The target was limonene-1,2-epoxide hydrolase from Actinomycetota.

Target sequence: MASASDNEQLVRDMLSAWERRDSRFILEHLTEDAVYHAVPLRPVIGKAALTPWVTSFEDVAPGRLEVRNQVAGGDVVMNERTDHITIEGTEVSLAICAVFEIEEGRIRAWREYFDLAGLRASLP

Starting nanobody binder, numbered sequentially along the chain: EVQLVESGGGLVQAGESLRLSCAASGSLDSIDLMGWYRQPPGKQREGVAAIAFGITEAYAESVKGRFAISKANAKNTVYLQMNSLRPEDTAVYYCKVIEGANEYWGQGTQVTVSS

Here is the predicted structure of the unmutated complex.
Amino acid sequence: MASASDNEQLVRDMLSAWERRDSRFILEHLTEDAVYHAVPLRPVIGKAALTPWVTSFEDVAPGRLEVRNQVAGGDVVMNERTDHITIEGTEVSLAICAVFEIEEGRIRAWREYFDLAGLRASLP
Amino acid sequence: EVQLVESGGGLVQAGESLRLSCAASGSLDSIDLMGWYRQPPGKQREGVAAIAFGITEAYAESVKGRFAISKANAKNTVYLQMNSLRPEDTAVYYCKVIEGANEYWGQGTQVTVSS
């Protein structure tokens, strides 16, 4: 069983892998039944469904992820981030709170909470 | 089954603009990613731009600030607006759609940029 410190580091490594576009590392650290859920949107269920999506970002810049705070307890990690992304042609800073559920060194759930309606209202 | 048809390619001079379209047959109700890829002469296919979940845009560094990807609301169409074209943008441009575990590709449209 991985420690809370190991789980915290895994999440930091996953975010770093996302920024480096290291799809292999990302996919190796997801469980087969992993669920990614940007909560205002539809979840993506299972590593099979996530694989083509994750590999699509190998050539394109996915944005910059700035962790503000991160805490871990048991098999759960939570972080507060500012993600620097492009929406409808506009570069924006999106405040996100995320929850990661970890199973033996692999992420089983990755949920992201953010105010999509507020974000869209602030666009030109 | 989703089938993709690209259009809008052609021959242009450096500095000019083109707009590519990718029309999908079938339903687009659960599309996880729509994107544009290109294969320059004698090179490997490379990513150009993508929209994740119909919202978040990502671009290759070489096109950021010049190209814009967009999706038509209520249509099965994704666009690539290509401004300030350079000879190195010459390639066959392909549309890609991800729907769950399924990956669909178009047949490609040629873009040629002369100096």

All structures and effects on binding are a model's predictions, presumably reasonable but never measured.

## Variant 1: CDR2

The binder's swaps were phenylalanine 53 to isoleucine, glutamate 57 to isoleucine, alanine 58 to proline and tyrosine 59 to phenylalanine. On the target, these residues had respectively touched Tyr36, Leu41, Val44 and Trp53; Thr86, Glu88 and Gly89; Phe57 and Val60; and Ala61. Together, the swaps gave a severely compromised predicted affinity, and the starting design remained the template. No reliable pose emerged, though proline may have distorted a stretch that formed backbone hydrogen bonds with the target.

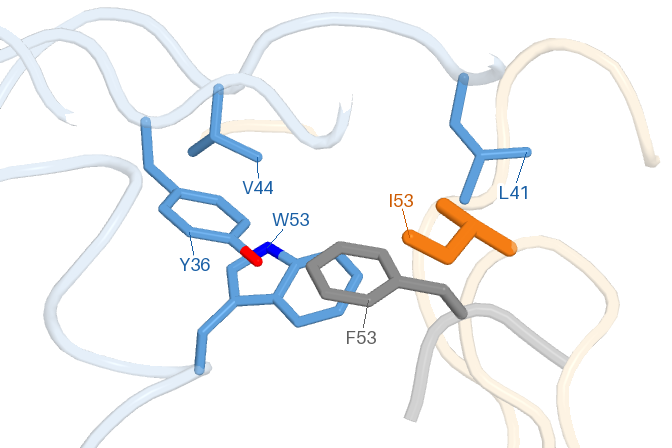
Phenylalanine 53 to isoleucine (old side chain gray, new orange) beside target Tyr36, Leu41, Val44 and Trp53 (blue). Only one of the repeated predictions is pictured each time, with dashes for its possible hydrogen bonds; the description keeps to bonds found in a majority of the models.

## Variant 2: CDR2 and CDR3

This variant changed tyrosine 59 to glutamate, lysine 96 to arginine, isoleucine 98 to threonine and glycine 100 to serine. The first two had hydrogen-bonded to target Ala61 and Ser56, the third rested on Pro52, and the glycine grazed Ala49 and Pro52. Modelled binding got much worse. Binder Thr98 still met target Pro52, but both hydrogen bonds vanished, as did one from binder Asp32 to target Trp53, plausibly explaining the decline.

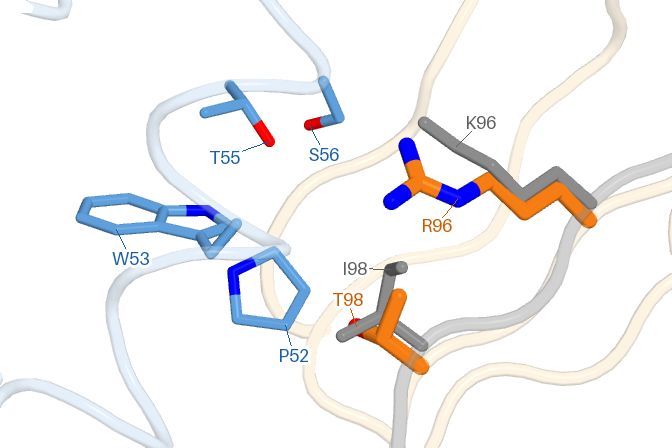
Isoleucine 98 to threonine and lysine 96 to arginine, with target Pro52, Thr55 and Ser56.

## Variant 3: positions 33 and 53

Leucine 33 to isoleucine accompanied phenylalanine 53 to leucine. The old leucine had lain against target Trp53, Ser56 and Phe57, and the phenylalanine against Tyr36, Leu41, Val44 and Trp53. The computed consequence for complex formation was a gain, making this the template. Binder Ile33 kept its partners, while Leu53 retained only target Leu41 and Trp53. Binder Asp32 now packed against that tryptophan instead of hydrogen-bonding to it, and binder Tyr37 lost a bond to target Ser56. The aliphatic pair may have fitted better, although the contacts did not show why.

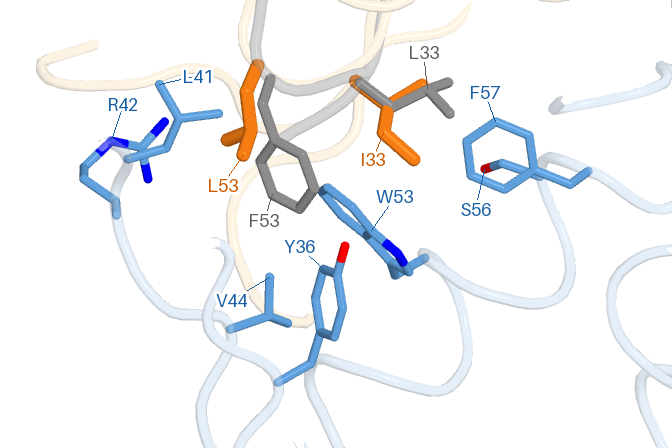
Phenylalanine 53 to leucine and leucine 33 to isoleucine, with target Leu41, Trp53 and Phe57.

## Variant 4: positions 30 and 55

Next came serine 30 to asparagine and isoleucine 55 to leucine. The serine had brushed target Arg42, and the isoleucine sat among target Leu41, Ile87 and Leu116. Introduced into the binder, the pair improved predicted affinity and was carried forward. Binder Asn30 formed a backbone hydrogen bond to target Arg42, while Leu55 additionally reached target Phe114. Leucine branches farther from the backbone, which may have suited this hydrophobic patch, but either swap could have been responsible.

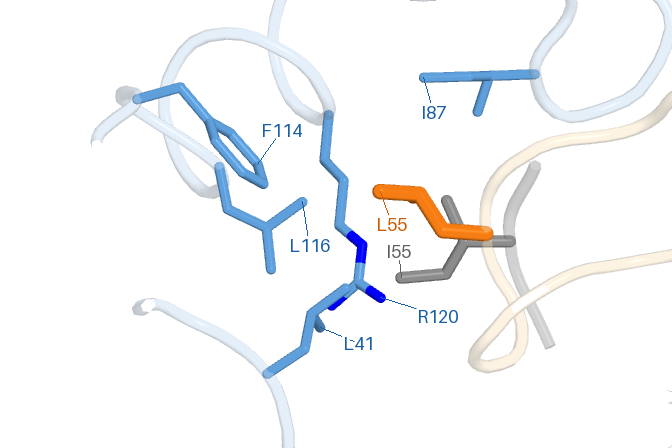
Isoleucine 55 to leucine, with target Leu41, Ile87, Phe114 and Leu116.

## Variant 5: all three loops

The swaps were isoleucine 31 to tyrosine, aspartate 32 to asparagine, threonine 56 to valine and isoleucine 98 to valine. The first two had engaged target Arg42, by a backbone hydrogen bond and a salt bridge respectively, and the aspartate also touched Trp53. The others met target Ile85 and Pro52. Modelled binding got better, and all four entered the template.

Binder residues 30 to 32 lost their bonds to target Arg42, while the swapped residues kept their other packing. Binder Ala58 gained target Pro62, and binder Glu103 gained target Pro52. Extra nonpolar contact, perhaps helped by replacing threonine's hydroxyl with a methyl beside target Ile85, may have outweighed the lost polar interactions.

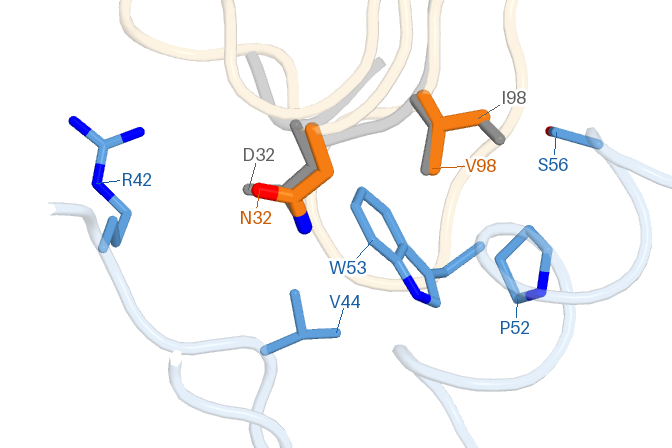
Aspartate 32 to asparagine and isoleucine 98 to valine, with target Arg42, Pro52 and Trp53.

## Variant 6: positions 29, 55, 59 and 100

Leucine 55 to isoleucine joined aspartate 29, tyrosine 59 and glycine 100, each to arginine. The leucine had contacted target Leu41, Ile87 and Leu116, the aspartate and tyrosine had backbone bonds to target Arg42 and Ala61, and the glycine grazed Ala49 and Pro52. The predicted consequence was a large loss of binding. Both backbone bonds survived, but binder Ile55 retained only target Leu41, and binder Ala58 lost target Pro62. Thinner packing and added positive charge near target Arg42 were plausible causes.

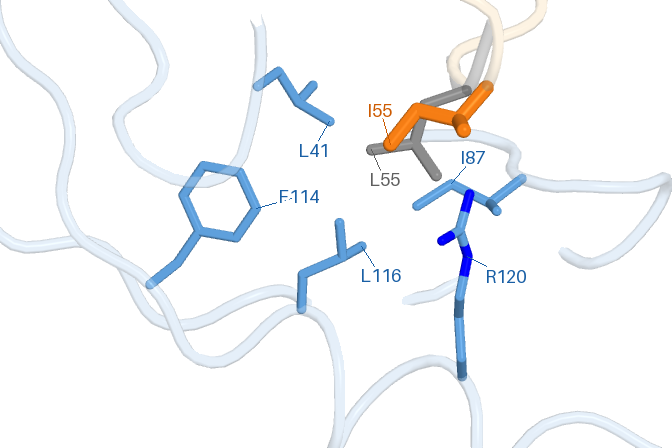
Leucine 55 to isoleucine, with target Leu41, Ile87 and Leu116.

## Variant 7: CDR1 and CDR2

This variant combined isoleucine 33 to glutamate, valine 56 to isoleucine, alanine 58 to threonine and tyrosine 59 to arginine. Their respective target partners had been Trp53, Ser56 and Phe57; Ile85; Val60, Ala61 and Pro62; and Ala61. The swaps greatly reduced predicted affinity. The complex could not be modelled with confidence, but burying a carboxylate against the target's aromatic rings would probably have been costly.

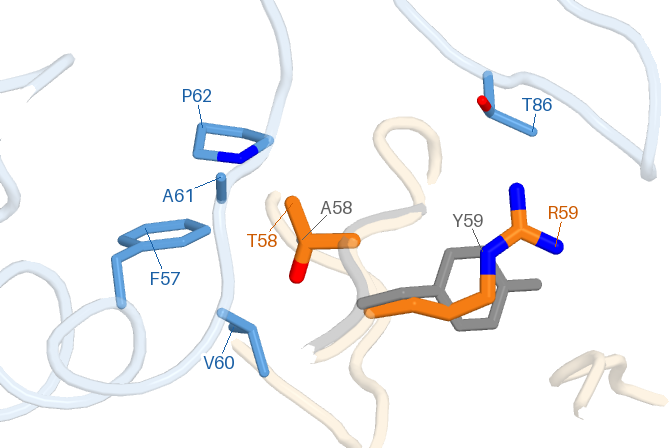
Alanine 58 to threonine and tyrosine 59 to arginine, laid onto the template's pose beside target Val60, Ala61 and Pro62.

## Variant 8: positions 59 and 100

Tyrosine 59 to leucine was paired with glycine 100 to serine. The tyrosine's backbone had bonded to target Ala61, while the glycine lay at the fringe of target Ala49 and Pro52. For this pair, computed binding got worse. Binder Ser100 stayed peripheral, Leu59 lost the bond, and Ala58 lost target Pro62, suggesting that this end of CDR2 had loosened.

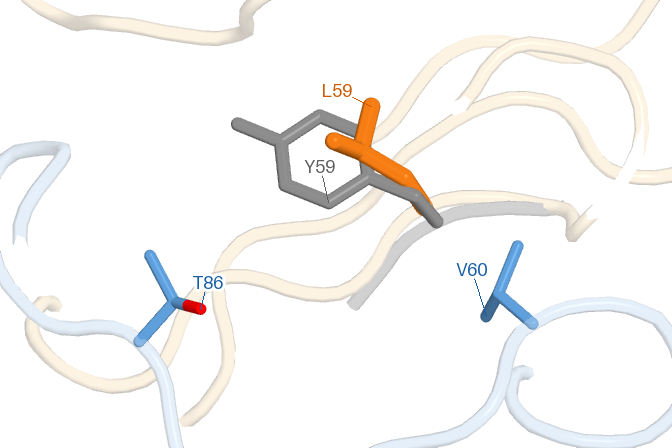
Tyrosine 59 to leucine, with target Val60 and Thr86.

## Variant 9: positions 32 and 55

Here the swaps were asparagine 32 to leucine and leucine 55 to isoleucine. The asparagine had leaned on target Trp53, and the leucine on Leu41, Ile87 and Leu116. The result was a predicted loss in complex formation. Binder Leu32 added target Arg42 and Val44, but Ile55 no longer reached target Leu116. Broader contact in CDR1 apparently did not compensate, although the swaps were not tested separately.

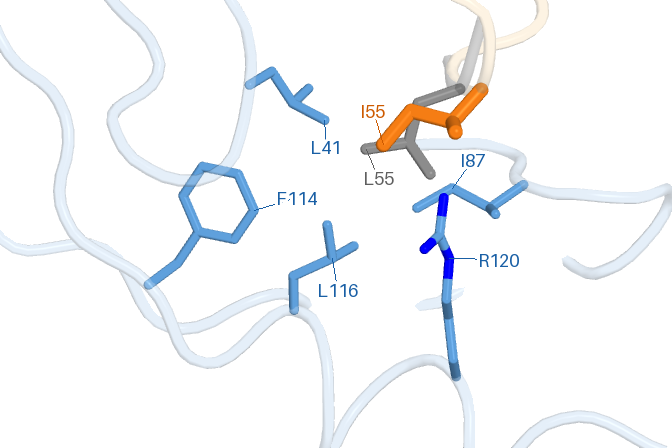
Leucine 55 to isoleucine, with target Leu41, Ile87, Phe114 and Leu116.

## Variant 10: positions 50 and 55

Alanine 50 to phenylalanine came with leucine 55 to valine. The alanine had scarcely reached target Val60, whereas the leucine occupied the patch of target Leu41, Ile87 and Leu116. Together they lowered predicted affinity. Binder Phe50 packed against target Val60, but Val55 fell short of target Leu116 and Ala58 lost target Pro62. The shorter side chain at 55, crowding by the new ring, or both may have been responsible.

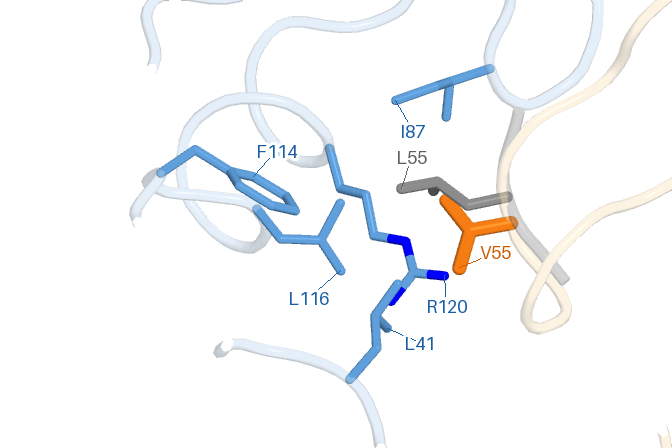
Leucine 55 to valine, with target Leu41, Ile87 and Leu116.

## Variant 11: positions 30 and 59

This variant carried asparagine 30 to aspartate and tyrosine 59 to phenylalanine. The asparagine had only skimmed target Arg42, and the tyrosine made its backbone bond to target Ala61. Modelled binding stayed about where it was, and the template was kept. Binder Asp30 remained marginal and Phe59 preserved the bond, so the tyrosine's hydroxyl appeared dispensable.

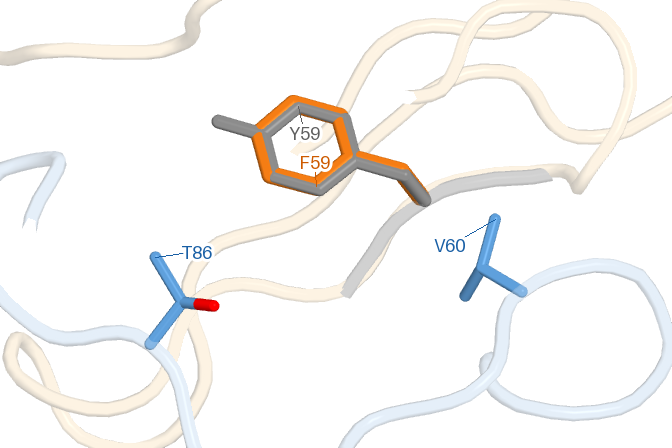
Tyrosine 59 to phenylalanine, with target Val60 and Thr86.

## Variant 12: positions 33, 53, 55 and 59

The swaps were isoleucine 33 to serine, leucine 53 to isoleucine, leucine 55 to glutamate and tyrosine 59 to serine. The three aliphatic residues had together covered target Leu41, Trp53, Ser56, Phe57, Ile87 and Leu116, and the tyrosine bonded to Ala61. The computed consequence was a severe loss of binding. No dependable pose was found, perhaps because polar groups had replaced two central hydrophobic side chains.

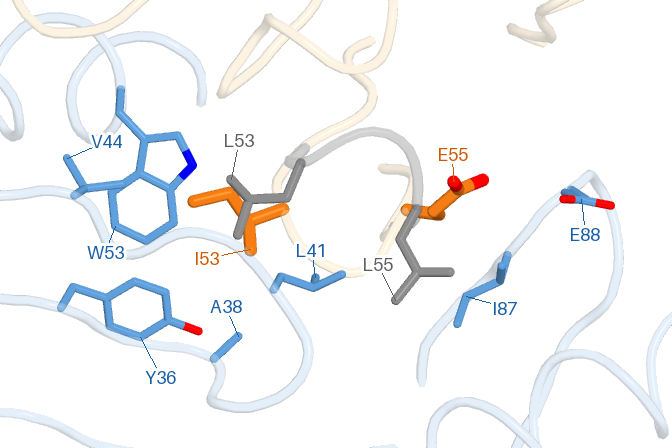
Leucine 55 to glutamate and leucine 53 to isoleucine, with target Leu41, Trp53 and Ile87.

## Variant 13: positions 29 and 58

Aspartate 29 to lysine was combined with alanine 58 to leucine. The aspartate's backbone had bonded to target Arg42, and the alanine nestled against target Val60, Ala61 and Pro62. The pair sharply weakened predicted affinity. Binder Lys29 made no lasting contact, while Leu58 traded target Ala61 for Phe57. Repulsion from target Arg42 or excess bulk in a snug site could account for the result.

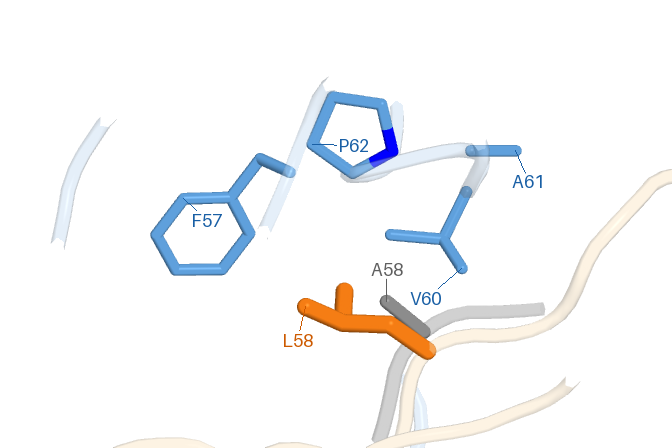
Alanine 58 to leucine, with target Phe57, Val60, Ala61 and Pro62.

## Variant 14: positions 33 and 103

Isoleucine 33 to leucine accompanied glutamate 103 to threonine. The isoleucine had touched target Trp53, Ser56 and Phe57, and the glutamate Pro52. Modelled binding was essentially unchanged, so the template stood. Binder Leu33 lost target Trp53, and Thr103 largely withdrew. In possible compensation, binder Asn32 and Tyr37 hydrogen-bonded to target Trp53 and Ser56 respectively, and binder Leu53 reached target Tyr36.

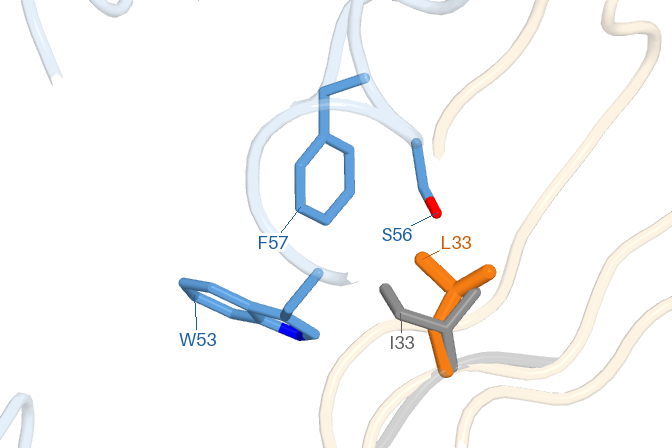
Isoleucine 33 to leucine, with target Trp53, Ser56 and Phe57.

## Variant 15: positions 30, 57, 58 and 96

This variant changed asparagine 30 to glutamate, glutamate 57 to tryptophan, alanine 58 to phenylalanine and lysine 96 to leucine. Their respective target partners had been Arg42, faintly; Thr86, Glu88 and Gly89; Val60, Ala61 and Pro62; and Ser56. A large loss in complex formation was predicted. The binder docked differently, with Glu30 salt-bridged to target Arg120, both new rings against target Trp53, and Leu96 disengaged. The bulky aromatics probably could not fit the original arrangement.

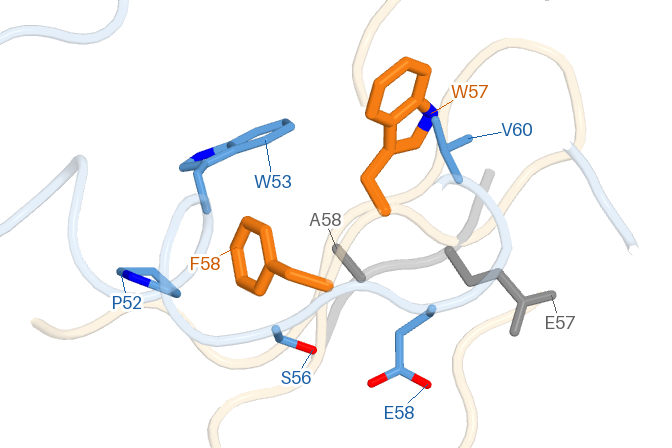
Glutamate 57 to tryptophan and alanine 58 to phenylalanine, with the old binder laid onto the new pose beside target Pro52, Trp53 and Val60.

## Variant 16: positions 55 and 57

Leucine 55 to lysine was paired with glutamate 57 to methionine. The leucine had packed against target Leu41, Ile87 and Leu116, and the glutamate hydrogen-bonded to the backbone of target Thr86, Glu88 and Gly89. Predicted affinity was heavily compromised. The pose shifted, with binder Lys55 leaving the hydrophobic patch for a salt bridge and backbone bond to target Glu88. Of the glutamate's bonds, binder Met57 kept only that to target Thr86, and CDR1 also lost contacts. The new charge pair seemingly could not repay these losses.

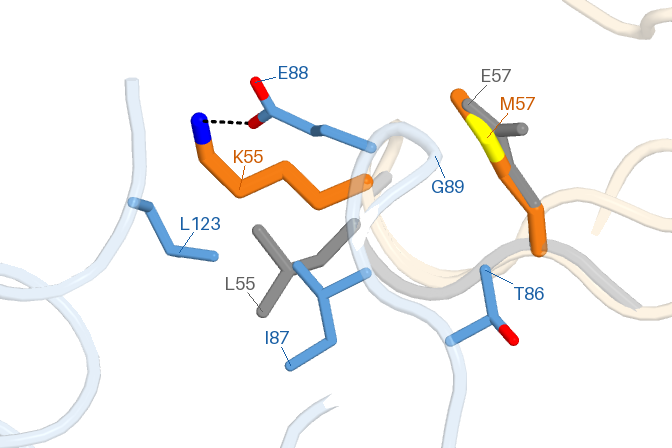
Leucine 55 to lysine and glutamate 57 to methionine, with the old binder laid onto the new pose beside target Thr86, Ile87 and Glu88.

## Variant 17: positions 29, 33, 55 and 57

The swaps were aspartate 29 to serine, isoleucine 33 to glutamine, leucine 55 to tryptophan and glutamate 57 to glutamine. Their respective target partners had been Arg42; Trp53, Ser56 and Phe57; Leu41, Ile87 and Leu116; and Thr86, Glu88 and Gly89. Computed binding got far worse. Without a trustworthy pose the cause was uncertain, though polarity at binder position 33 and bulk at 55 were reasonable suspects.

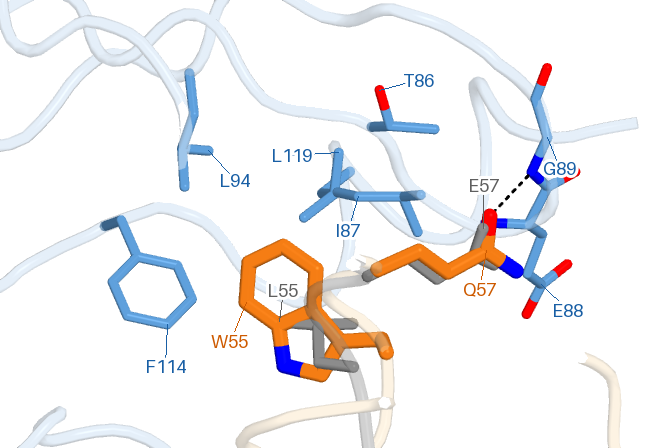
Leucine 55 to tryptophan and glutamate 57 to glutamine, with target Thr86, Ile87, Glu88 and Phe114.

## What the predictions favored

Variant 5, which accumulated the swaps of variants 3 and 4, was the best design, with a confidently modelled interface and far better predicted binding than the start.

Final sequence: EVQLVESGGGLVQAGESLRLSCAASGSLDNYNIMGWYRQPPGKQREGVAAIALGLVEAYAESVKGRFAISKANAKNTVYLQMNSLRPEDTAVYYCKVVEGANEYWGQGTQVTVSS

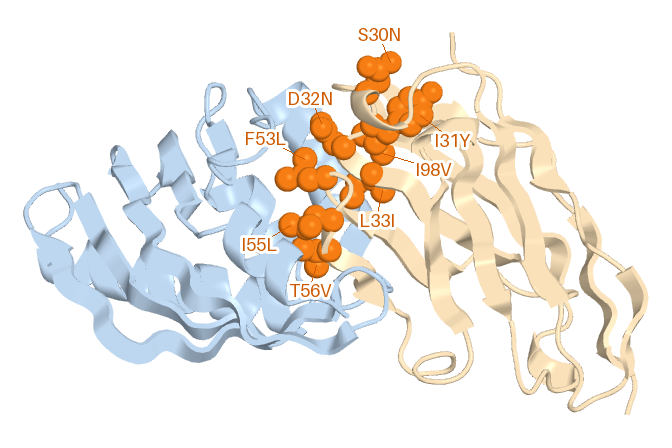
The final complex, with the target pale blue, the binder pale orange and side chains differing from the start as orange spheres.

Because swaps always came in groups, these preferences remain inferences. The predictions favored medium-sized hydrophobic side chains at the binder's central positions: isoleucine or leucine at 33 over the target helix bearing Trp53 and Phe57, leucine at 53 against target Leu41 and Trp53, and leucine at 55 reaching target Ile87 and Leu116. Valines at 56 and 98 suited target Ile85 and Pro52, and a small alanine at 58 fitted against target Val60 to Pro62.

Around this core, the favored binder kept Glu57 bonded to the backbone of target Thr86, Glu88 and Gly89, an aromatic residue at 59 with its backbone bonded to target Ala61, and Lys96 bonded to target Ser56. Asp29 held target Arg42 through a backbone bond, whereas a salt bridge to that arginine appeared unnecessary. The predictions argued against positive charge at binder position 29, polar side chains at 33, charged, bulky or beta-branched ones at 55, replacing Glu57, and anything larger than alanine at 58.